# Editing a nanobody against a Fido domain-containing protein

The target is a Fido domain-containing protein from Roseobacteraceae.

Target sequence: MADHFRVTFADVITAHDHALRNGGGVPGINSKDLIHSALGRPYQEYDGQVFYPTVIDKAGCLLHGFLNNHGFKDANKRTAWIVCNAFLYTEIHVLILPEDYPWYDKLAQMVDEHWDVQRVIAWVEHYAKSYDSYEAMVDDV

Starting nanobody, numbered sequentially along the chain: EVQLVESGGGLVQAGESLRLSCAASGSGSFALVMGWYRQPPGKQREGVAAIIISGIPVYAESVKGRFAISKANAKNTVYLQMNSLRPEDTAVYYCKVKDFEGAYWGQGTQVTVSS

In silico complex, binder last:
């Protein structure tokens, strides 16, 4: 029984550090509990039923959670983007976006328009491509 | 915007080793994938090895057990240790870095393995 790859707290801290280096902002964690909550949410169960069973469901859940929970002082959108993409990559998936796609503005739209988790998942599903192996994924992208 | 500096290629005899390195620099570099591709003489470019953001290494079947990829995060540098080299490993080796905005390639370094 294979579990999906699980992004760790240390991975998120690394992603956030990169987000600050690439786009600036004030370093700092507002709440470790909110970061842990966003990391745990994709694996929630009730009555033996997982709420987010697929890679796509989990990726969208991660993206939605980090976009909205403000676990960091700054760079929450950039961190959410990196975490979502990192999770997808380790699960042998890639977001295939049009050239010059305005991903930051799209994330801002998701926040400003209050997209729920299902709508974020649908967006990820539209653009995600799965691969049969890491070799195929790396060769193609 | 992102610059890649490759080094470590050369001419060696079969059975010997080489270590390639690739340093990524420039504003905004963040690697989802860092890796190595090669183009053998008269053939299409093919993947060799890569490290995905969480540190997971990926290898082409032909190099598993002989090549080892590693990453120094503090230096944004990826290394390819190539052991037990064979004449069929002869190629131009290219570093590739992919971030969330695009993919970047090095200029290539020649590796030649004589029999």
């Amino acid at each position: 029984m294979a579990d999906h790859f699980r992004v760790t707290f240390a991975d998120v801290i690394t992603a956030h550090d990169h987000a600050l280096r690439n786009g600036g902002g004030v370093p700092g964690i507002n709440s470790k509990d909110l970061i842990h909550s966003a990391l745990g949410r994709p694996y929630q169960e009730y009555d033996g039923q997982v709420f987010y069973p697929t890679v796509i469901d989990k990726a969208g859940c991660l993206l939605h959670g980090f976009l909205n929970n403000h676990g960091f002082k700054d760079a929450n959108k950039r961190t959410a983007w990196i975490v979502c993409n990192a999770f997808l990559y380790t699960e042998i998936h890639v977001l295939i976006l049009p050239e010059d796609y305005p991903w930051y503005d799209k994330l801002a739209q998701m926040v400003d328009e209050h997209w729920d988790v299902q709508r974020v998942i649908a967006w990820v599903e539209h653009y995600a491509k799965s691969y049969d192996s890491y070799e195929a994924m790396v060769d193609d992208v | 915007e992102v610059q890649l500096v490759e080094s470590g290629g050369g001419l060696v005899q079969a059975g010997e080793s080489l270590r390639l390195s690739c340093a990524a620099s420039g504003s905004g570099s963040f690697a989802l994938v860092m890796g190595w591709y090669r183009q053998p003489p008269g053939k299409q470019r093919e993947g060799v090895a890569a490290i995905i953001i969480s540190g997971i290494p990926v290898y082409a079947e032909s190099v598993k057990g002989r090549f080892a990829i590693s990453k120094a995060n503090a230096k944004n540098t990826v290394y390819l240790q190539m052991n037990s080299l064979r004449p069929e490993d002869t190629a131009v080796y290219y570093c590739k870095v992919k971030d969330f905005e695009g993919a970047y390639w090095g200029q290539g370094t020649q590796v030649t393995v004589s029999s």

Every structure and outcome here comes from computational prediction, not measurement.

## G28S + I52R

What happens with serine at position 28 in CDR1 and arginine at 52 in CDR2? The pair is predicted to impair binding severely. In the starting design, Gly28 only grazes the target's Asn22, while Ile52 rests against its Tyr89 and Thr90. The variant cannot be placed reliably on the target. A long, charged side chain may suit that largely uncharged patch poorly, but either edit could be responsible.

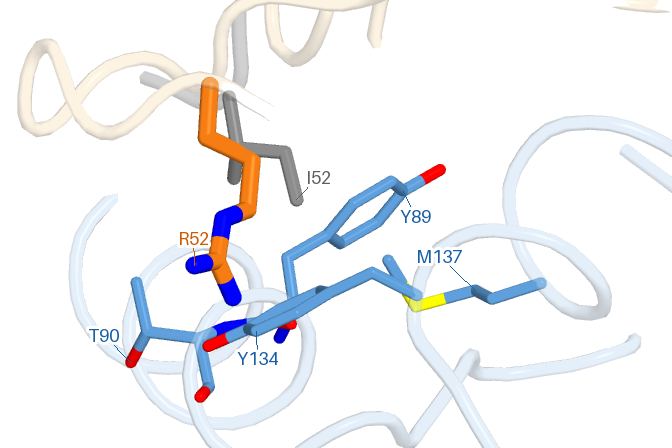
I52R overlaid on the earlier pose near the target's Tyr89, Thr90 and Tyr134, with the old side chain gray, the new one orange and target residues blue. Throughout, dashed lines are the polar contacts of just the one model drawn; the text counts only contacts that most of the models share.

## I52L + I56P

How do leucine and proline fare in place of these CDR2 isoleucines? The variant underperforms in silico, and its pose is uncertain. Both original side chains touch the target's Thr90, and Ile52 also meets Tyr89. Leucine moves a branch point and proline constrains the backbone, so either might disturb the loop's fit. The starting design remains the current lead.

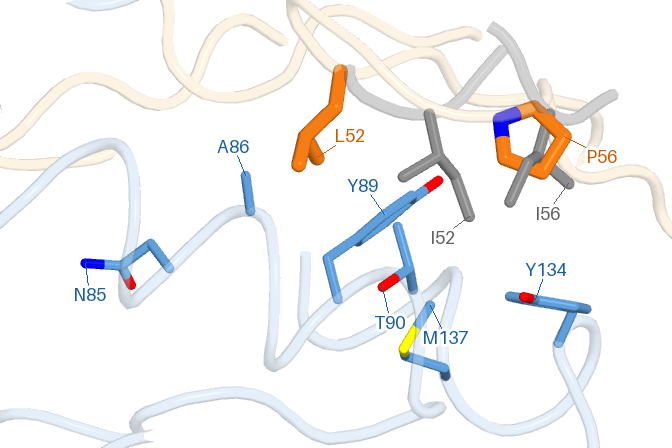
I52L + I56P near the target's Tyr89, Thr90 and Tyr134.

## G28A + S54N

What about alanine at 28 in CDR1 with asparagine at 54 in CDR2? Together they are predicted to strengthen binding, and this variant becomes the current lead. Ala28 makes only light contact with the target's His18 and Asn22. Where Ser54 merely brushed the target's Thr90, Asn54 settles against it and hydrogen-bonds to Tyr134. The pose also shifts, and the binder's Ile52 and Lys98 stop packing against the target's Tyr89. The longer reach of the amide is a plausible benefit, though this pair alone cannot assign credit.

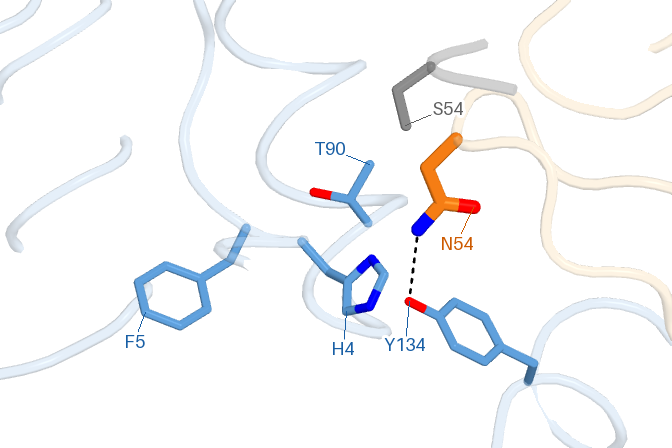
S54N with the target's His4, Phe5, Thr90 and Tyr134.

## V58A

Does it matter if Val58 in CDR2 shrinks to alanine? The modelled interface deteriorates. Valine lies against the target's Tyr134 and Glu135, whereas alanine reaches only Tyr134. The binder's Ile52 regains the target's Tyr89, but in this design that apparently does not make up for the lost coverage of Glu135.

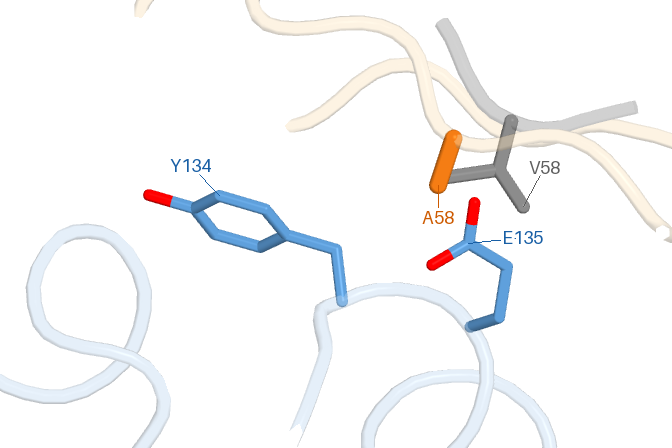
V58A beside the target's Tyr134 and Glu135.

## F30Y + V58A

And if V58A comes with tyrosine at position 30 in CDR1? This combination is predicted to weaken binding. Phe30 nestles among the target's helical residues Thr14, Ala15, His18 and Ile82. Tyr30 keeps only His18, to which its backbone forms a hydrogen bond, and Ala58 again misses the target's Glu135. The pose moves, trading contacts elsewhere. The hydroxyl may fit poorly in this mostly nonpolar site, but V58A is already unfavorable alone, so tyrosine's share is unclear.

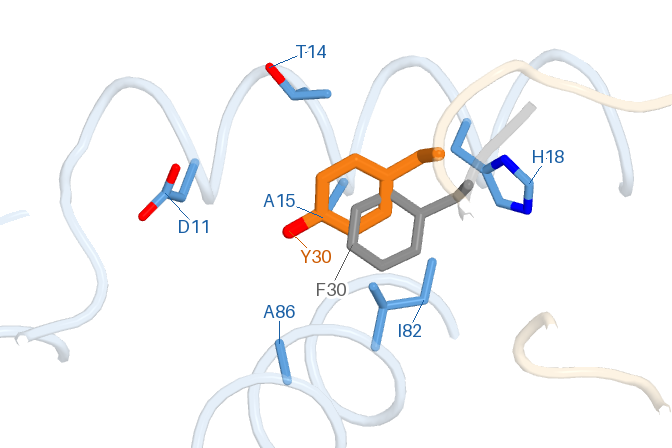
F30Y among the target's Thr14, Ala15, His18 and Ile82.

## F30N + I56A

What follows from smaller side chains at 30 in CDR1 and 56 in CDR2? The variant underperforms badly in silico and has no dependable placement. The edits remove the Phe30 ring from the target's Thr14, Ala15, His18 and Ile82, and trim Ile56, which in the current lead leans on the target's Tyr134. Losing hydrophobic surface in both loops is a likely explanation.

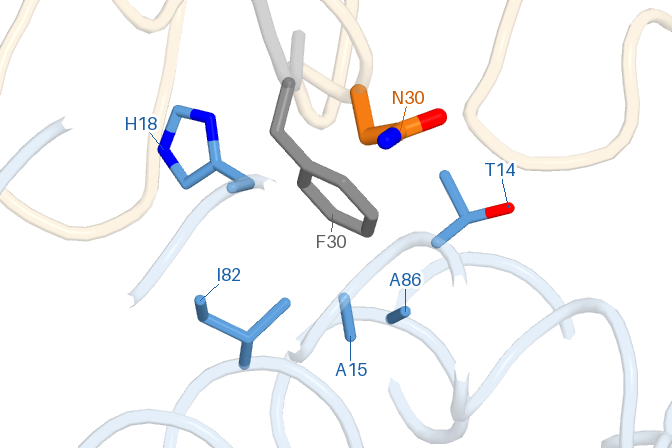
F30N superimposed on the earlier pose, with the target's Thr14, Ala15, His18 and Ile82.

## N54T + V58N

How does CDR2 respond to threonine at 54 and asparagine at 58? The modelled interface deteriorates sharply, leaving no trustworthy pose. Threonine may be too short to reproduce the hydrogen bond from Asn54 to the target's Tyr134. Asparagine, meanwhile, puts a polar amide where Val58 offered a nonpolar surface to the target's Tyr134 and Glu135. Their effects cannot be separated.

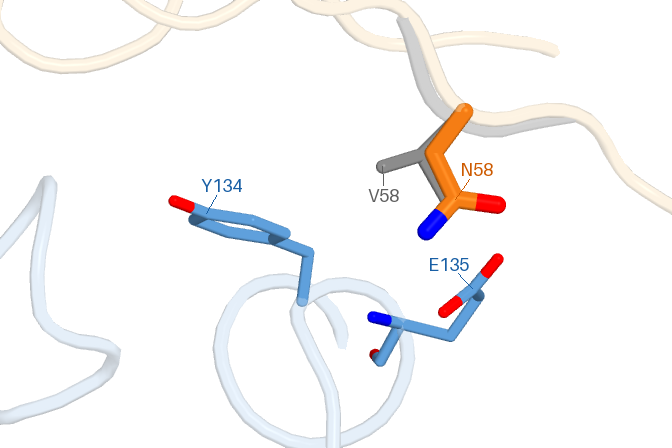
V58N mapped onto the earlier pose next to the target's Tyr134 and Glu135.

## S29A + N54G

What is the effect of alanine at 29 in CDR1 and glycine at 54 in CDR2? The pair is predicted to impair binding. Ser29 hydrogen-bonds to the target's His18 and Arg21, while Ala29, lacking the hydroxyl, only skims Arg21. Gly54 gives up the target's Thr90 and the bond to Tyr134 for a faint touch on His4. The pose shifts too. Losing polar contacts in both loops probably outweighs the packing gained elsewhere.

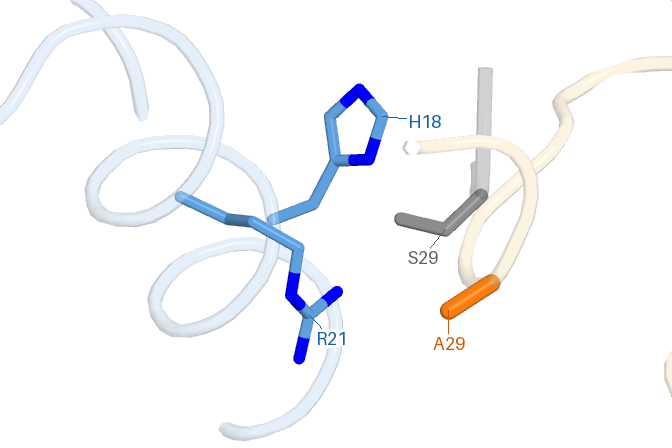
S29A facing the target's His18 and Arg21.

## L32W + K98T

What does tryptophan at 32 in CDR1 do alongside threonine at 98 in CDR3? The variant underperforms the current lead in silico. Leu32 touches the target's Asn85, Ala86 and Tyr89, and Trp32 adds Ile82 but loses Ala86. Lys98 had marginal contact with the target's Tyr89, while Thr98 has no consistent partner. The indole may be an awkward fit against this helix, but the contacts do not show which edit is costly.

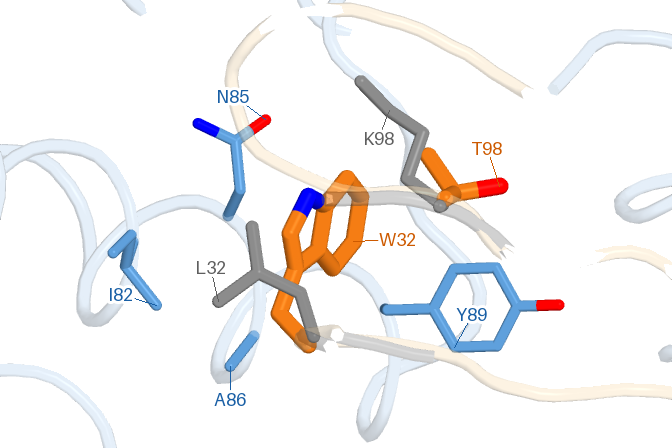
L32W + K98T near the target's Ile82, Asn85, Ala86 and Tyr89, with the old binder laid onto the new pose.

## N54S

What if position 54 in CDR2 alone returns to serine? The reversal is predicted to weaken binding. Ser54 only just reaches the target's Thr90 and loses the hydrogen bond to Tyr134. Because Ala28 stays, this variant shows that Asn54 itself contributes to the current lead, probably by spanning a gap that serine cannot.

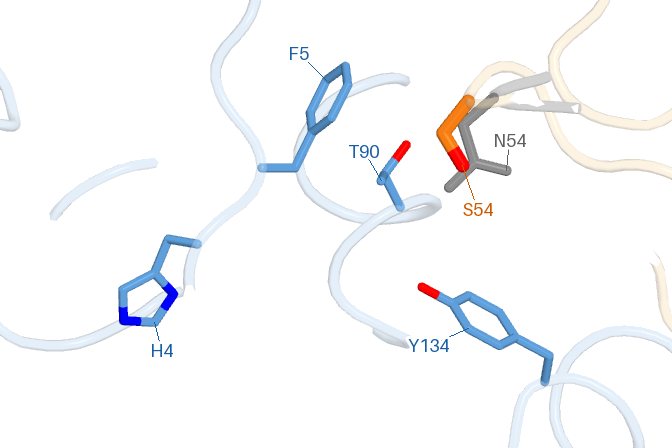
N54S near the target's Phe5, Thr90 and Tyr134.

## L32F + I56V

How does phenylalanine at 32 in CDR1 combine with valine at 56 in CDR2? The modelled interface improves greatly, and both edits enter the current lead. Phe32 keeps leucine's contacts with the target's Asn85, Ala86 and Tyr89 and adds Ile82. Val56 still meets the target's Tyr134. In CDR3, Phe100 gains contact with the target's Asn22 and a backbone hydrogen bond to Trp81. A phenyl ring seems well sized for this helix face, reaching Ile82 without giving up Ala86 as tryptophan did, although the gain belongs to the pair.

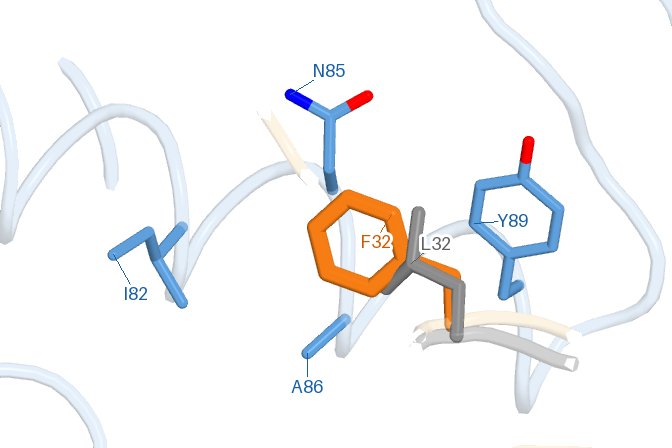
L32F against the target's Ile82, Asn85, Ala86 and Tyr89.

## F100Y

What does adding a hydroxyl to Phe100 in CDR3 change? The edit is predicted to improve binding and is carried forward. Tyr100 keeps the ring's contacts with the target's Trp81, Ile82 and Trp103. It picks up His18 while losing Asn22 and the backbone bond to Trp81. Tyrosine may suit an aromatic site with a polar rim, but no new hydrogen bond appears, so the contacts explain the gain only partly.

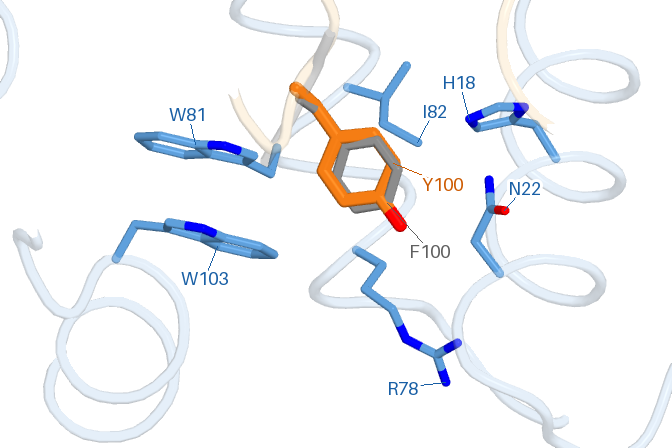
F100Y among the target's His18, Asn22, Trp81, Ile82 and Trp103.

## V33M

How does methionine compare with valine at position 33 in CDR1? It underperforms in silico. Val33 sits firmly against the target's Tyr89, whereas Met33 makes only glancing contact with Tyr89, Val138 and Val141. Elsewhere, the binder's Tyr37 hydrogen-bonds to the backbone of the target's Val138, and the binder's Lys64 forms a salt bridge with the target's Glu135. Even so, a compact side chain with a snug fit appears preferable to a long, flexible one.

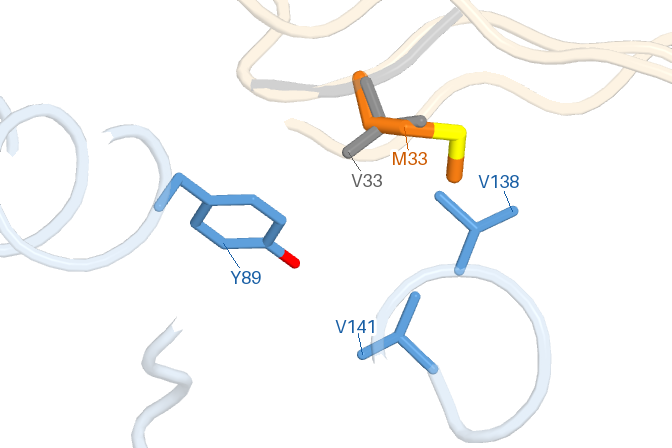
V33M with the target's Tyr89, Val138 and Val141.

## I53W

What happens when Ile53 in CDR2 becomes tryptophan? Binding is predicted to strengthen, and Trp53 joins the current lead. Isoleucine only grazed the target's Ala86 and Thr90. Tryptophan covers both, extends to Asp11 and the loop residues Phe5 and Val7, and hydrogen-bonds to the backbone of Ala86. The indole seems to fill unused space while supplying an NH donor.

The binder's Phe30 also gains the target's Ala86, and the binder's Asp99 bonds to the target's His18. Hydrogen bonds from Ser29 to the target's Arg21 and from Asn54 to its Tyr134 disappear, so neither looks indispensable.

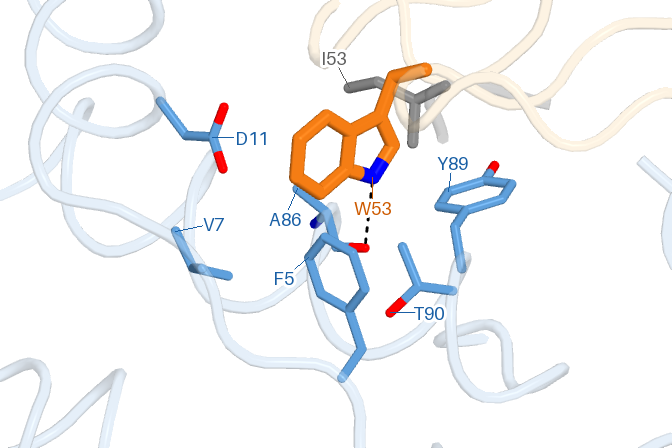
I53W with the target's Phe5, Val7, Asp11, Ala86 and Thr90.

## F32L + W53F

What about leucine back at 32 in CDR1, with phenylalanine at 53 in CDR2? The pair is predicted to weaken binding substantially. Leu32 loses the target's Ile82. Phe53 retains the target's Asp11, Ala86 and Thr90 but no longer reaches Phe5 or Val7, and it has no ring NH to bond with the Ala86 backbone. The binder's Ser27, Asp99 and Tyr100 lose contacts as well. This fits the idea that both sites need filling, without revealing which matters more.

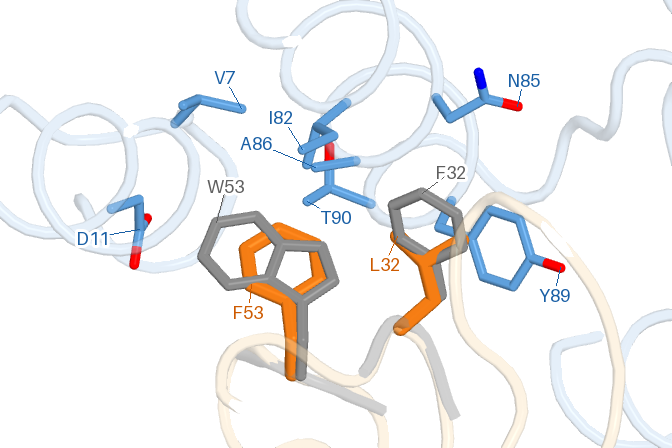
F32L + W53F near the target's Val7, Asp11, Ile82, Ala86 and Thr90.

## V58A

How does alanine at 58 in CDR2 behave in the current lead? Predicted binding is essentially unchanged, and Val58 stays. This time alanine keeps both Tyr134 and Glu135 on the target. The backbone of the binder's Tyr59 gains a hydrogen bond to Glu135, while its Ser27 packs less against the target's Asn22. The earlier cost of V58A thus seems to depend on the surrounding design, perhaps on whether Glu135 stays within reach.

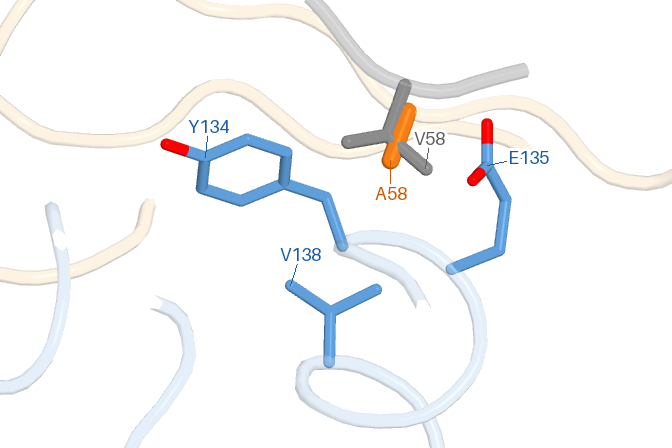
V58A near the target's Tyr134, Glu135 and Val138.

## S27H + Y59H

What do histidines at 27 in CDR1 and 59 in CDR2 bring? The modelled interface holds about level, and neither edit is kept. Ser27 touches and hydrogen-bonds to the target's Asn22. His27 turns instead to the target's Arg21, lying against it and bonding to its backbone, while a backbone bond to His18 persists. His59 loses tyrosine's faint contact with the target's Glu135, and the binder's Trp53 slips off the target's Val7. Gains and losses may simply cancel.

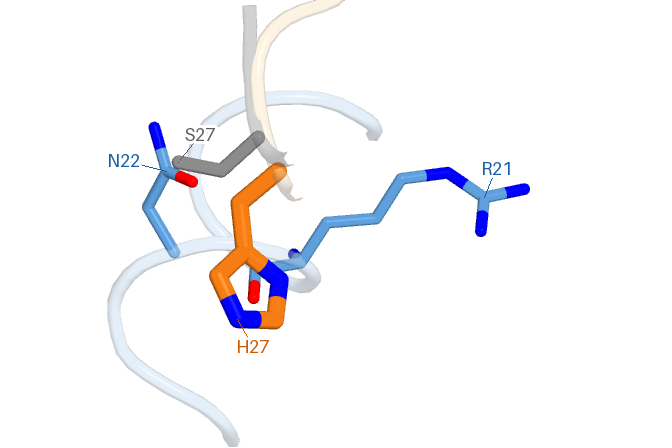
S27H beside the target's Arg21 and Asn22.

## The resulting design

The best design overall carries G28A + L32F + I53W + S54N + I56V + F100Y. It far outperforms the starting nanobody in silico, with a confidently predicted interface.

Final sequence: EVQLVESGGGLVQAGESLRLSCAASGSASFAFVMGWYRQPPGKQREGVAAIIWNGVPVYAESVKGRFAISKANAKNTVYLQMNSLRPEDTAVYYCKVKDYEGAYWGQGTQVTVSS

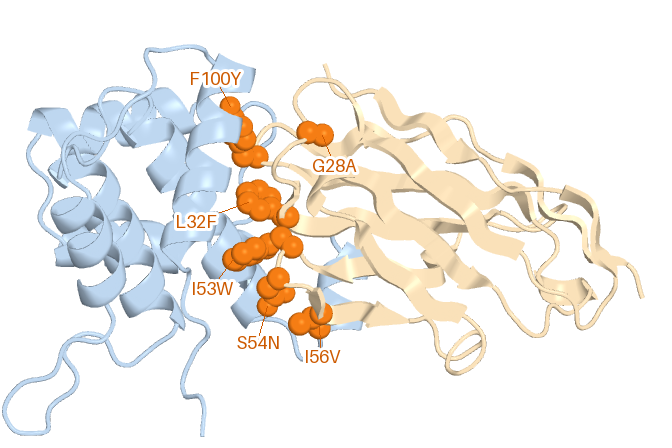
The final complex, with the target pale blue, the binder pale orange and side chains that differ from the start as orange spheres.

## What this target wants from a binder

The predictions favor aromatic side chains matched to the target's helical surface. Phe30 covers the patch around the target's Ala15, His18 and Ile82, and Phe32 spans its Ile82 to Tyr89. Trp53 links the target's Phe5 and Val7 loop to Ala86, while Tyr100 lies against its Trp81, Ile82 and Trp103. Single edits support Trp53 and Tyr100, whereas the evidence for both phenylalanines comes from paired edits.

Around these rings, the models favor compact hydrophobic residues: Val33 against the target's Tyr89, and Ile52, Val56 and Val58 around its Tyr134, with alanine tolerated at 58 only in the later design. Asparagine is preferred to serine at binder position 54. Small polar residues, including Ser27, Ser29 and Asp99, supply hydrogen bonds around the target's His18 and Asn22.

The predictions argue against methionine at binder position 33 and against shrinking 32 and 53 together. Arginine at 52, proline at 56, tryptophan at 32 and asparagine at 30 or 58 also deserve caution, though each appears only within an unfavorable pair. Extra bulk is favored where it reaches new target surface while keeping its existing fit.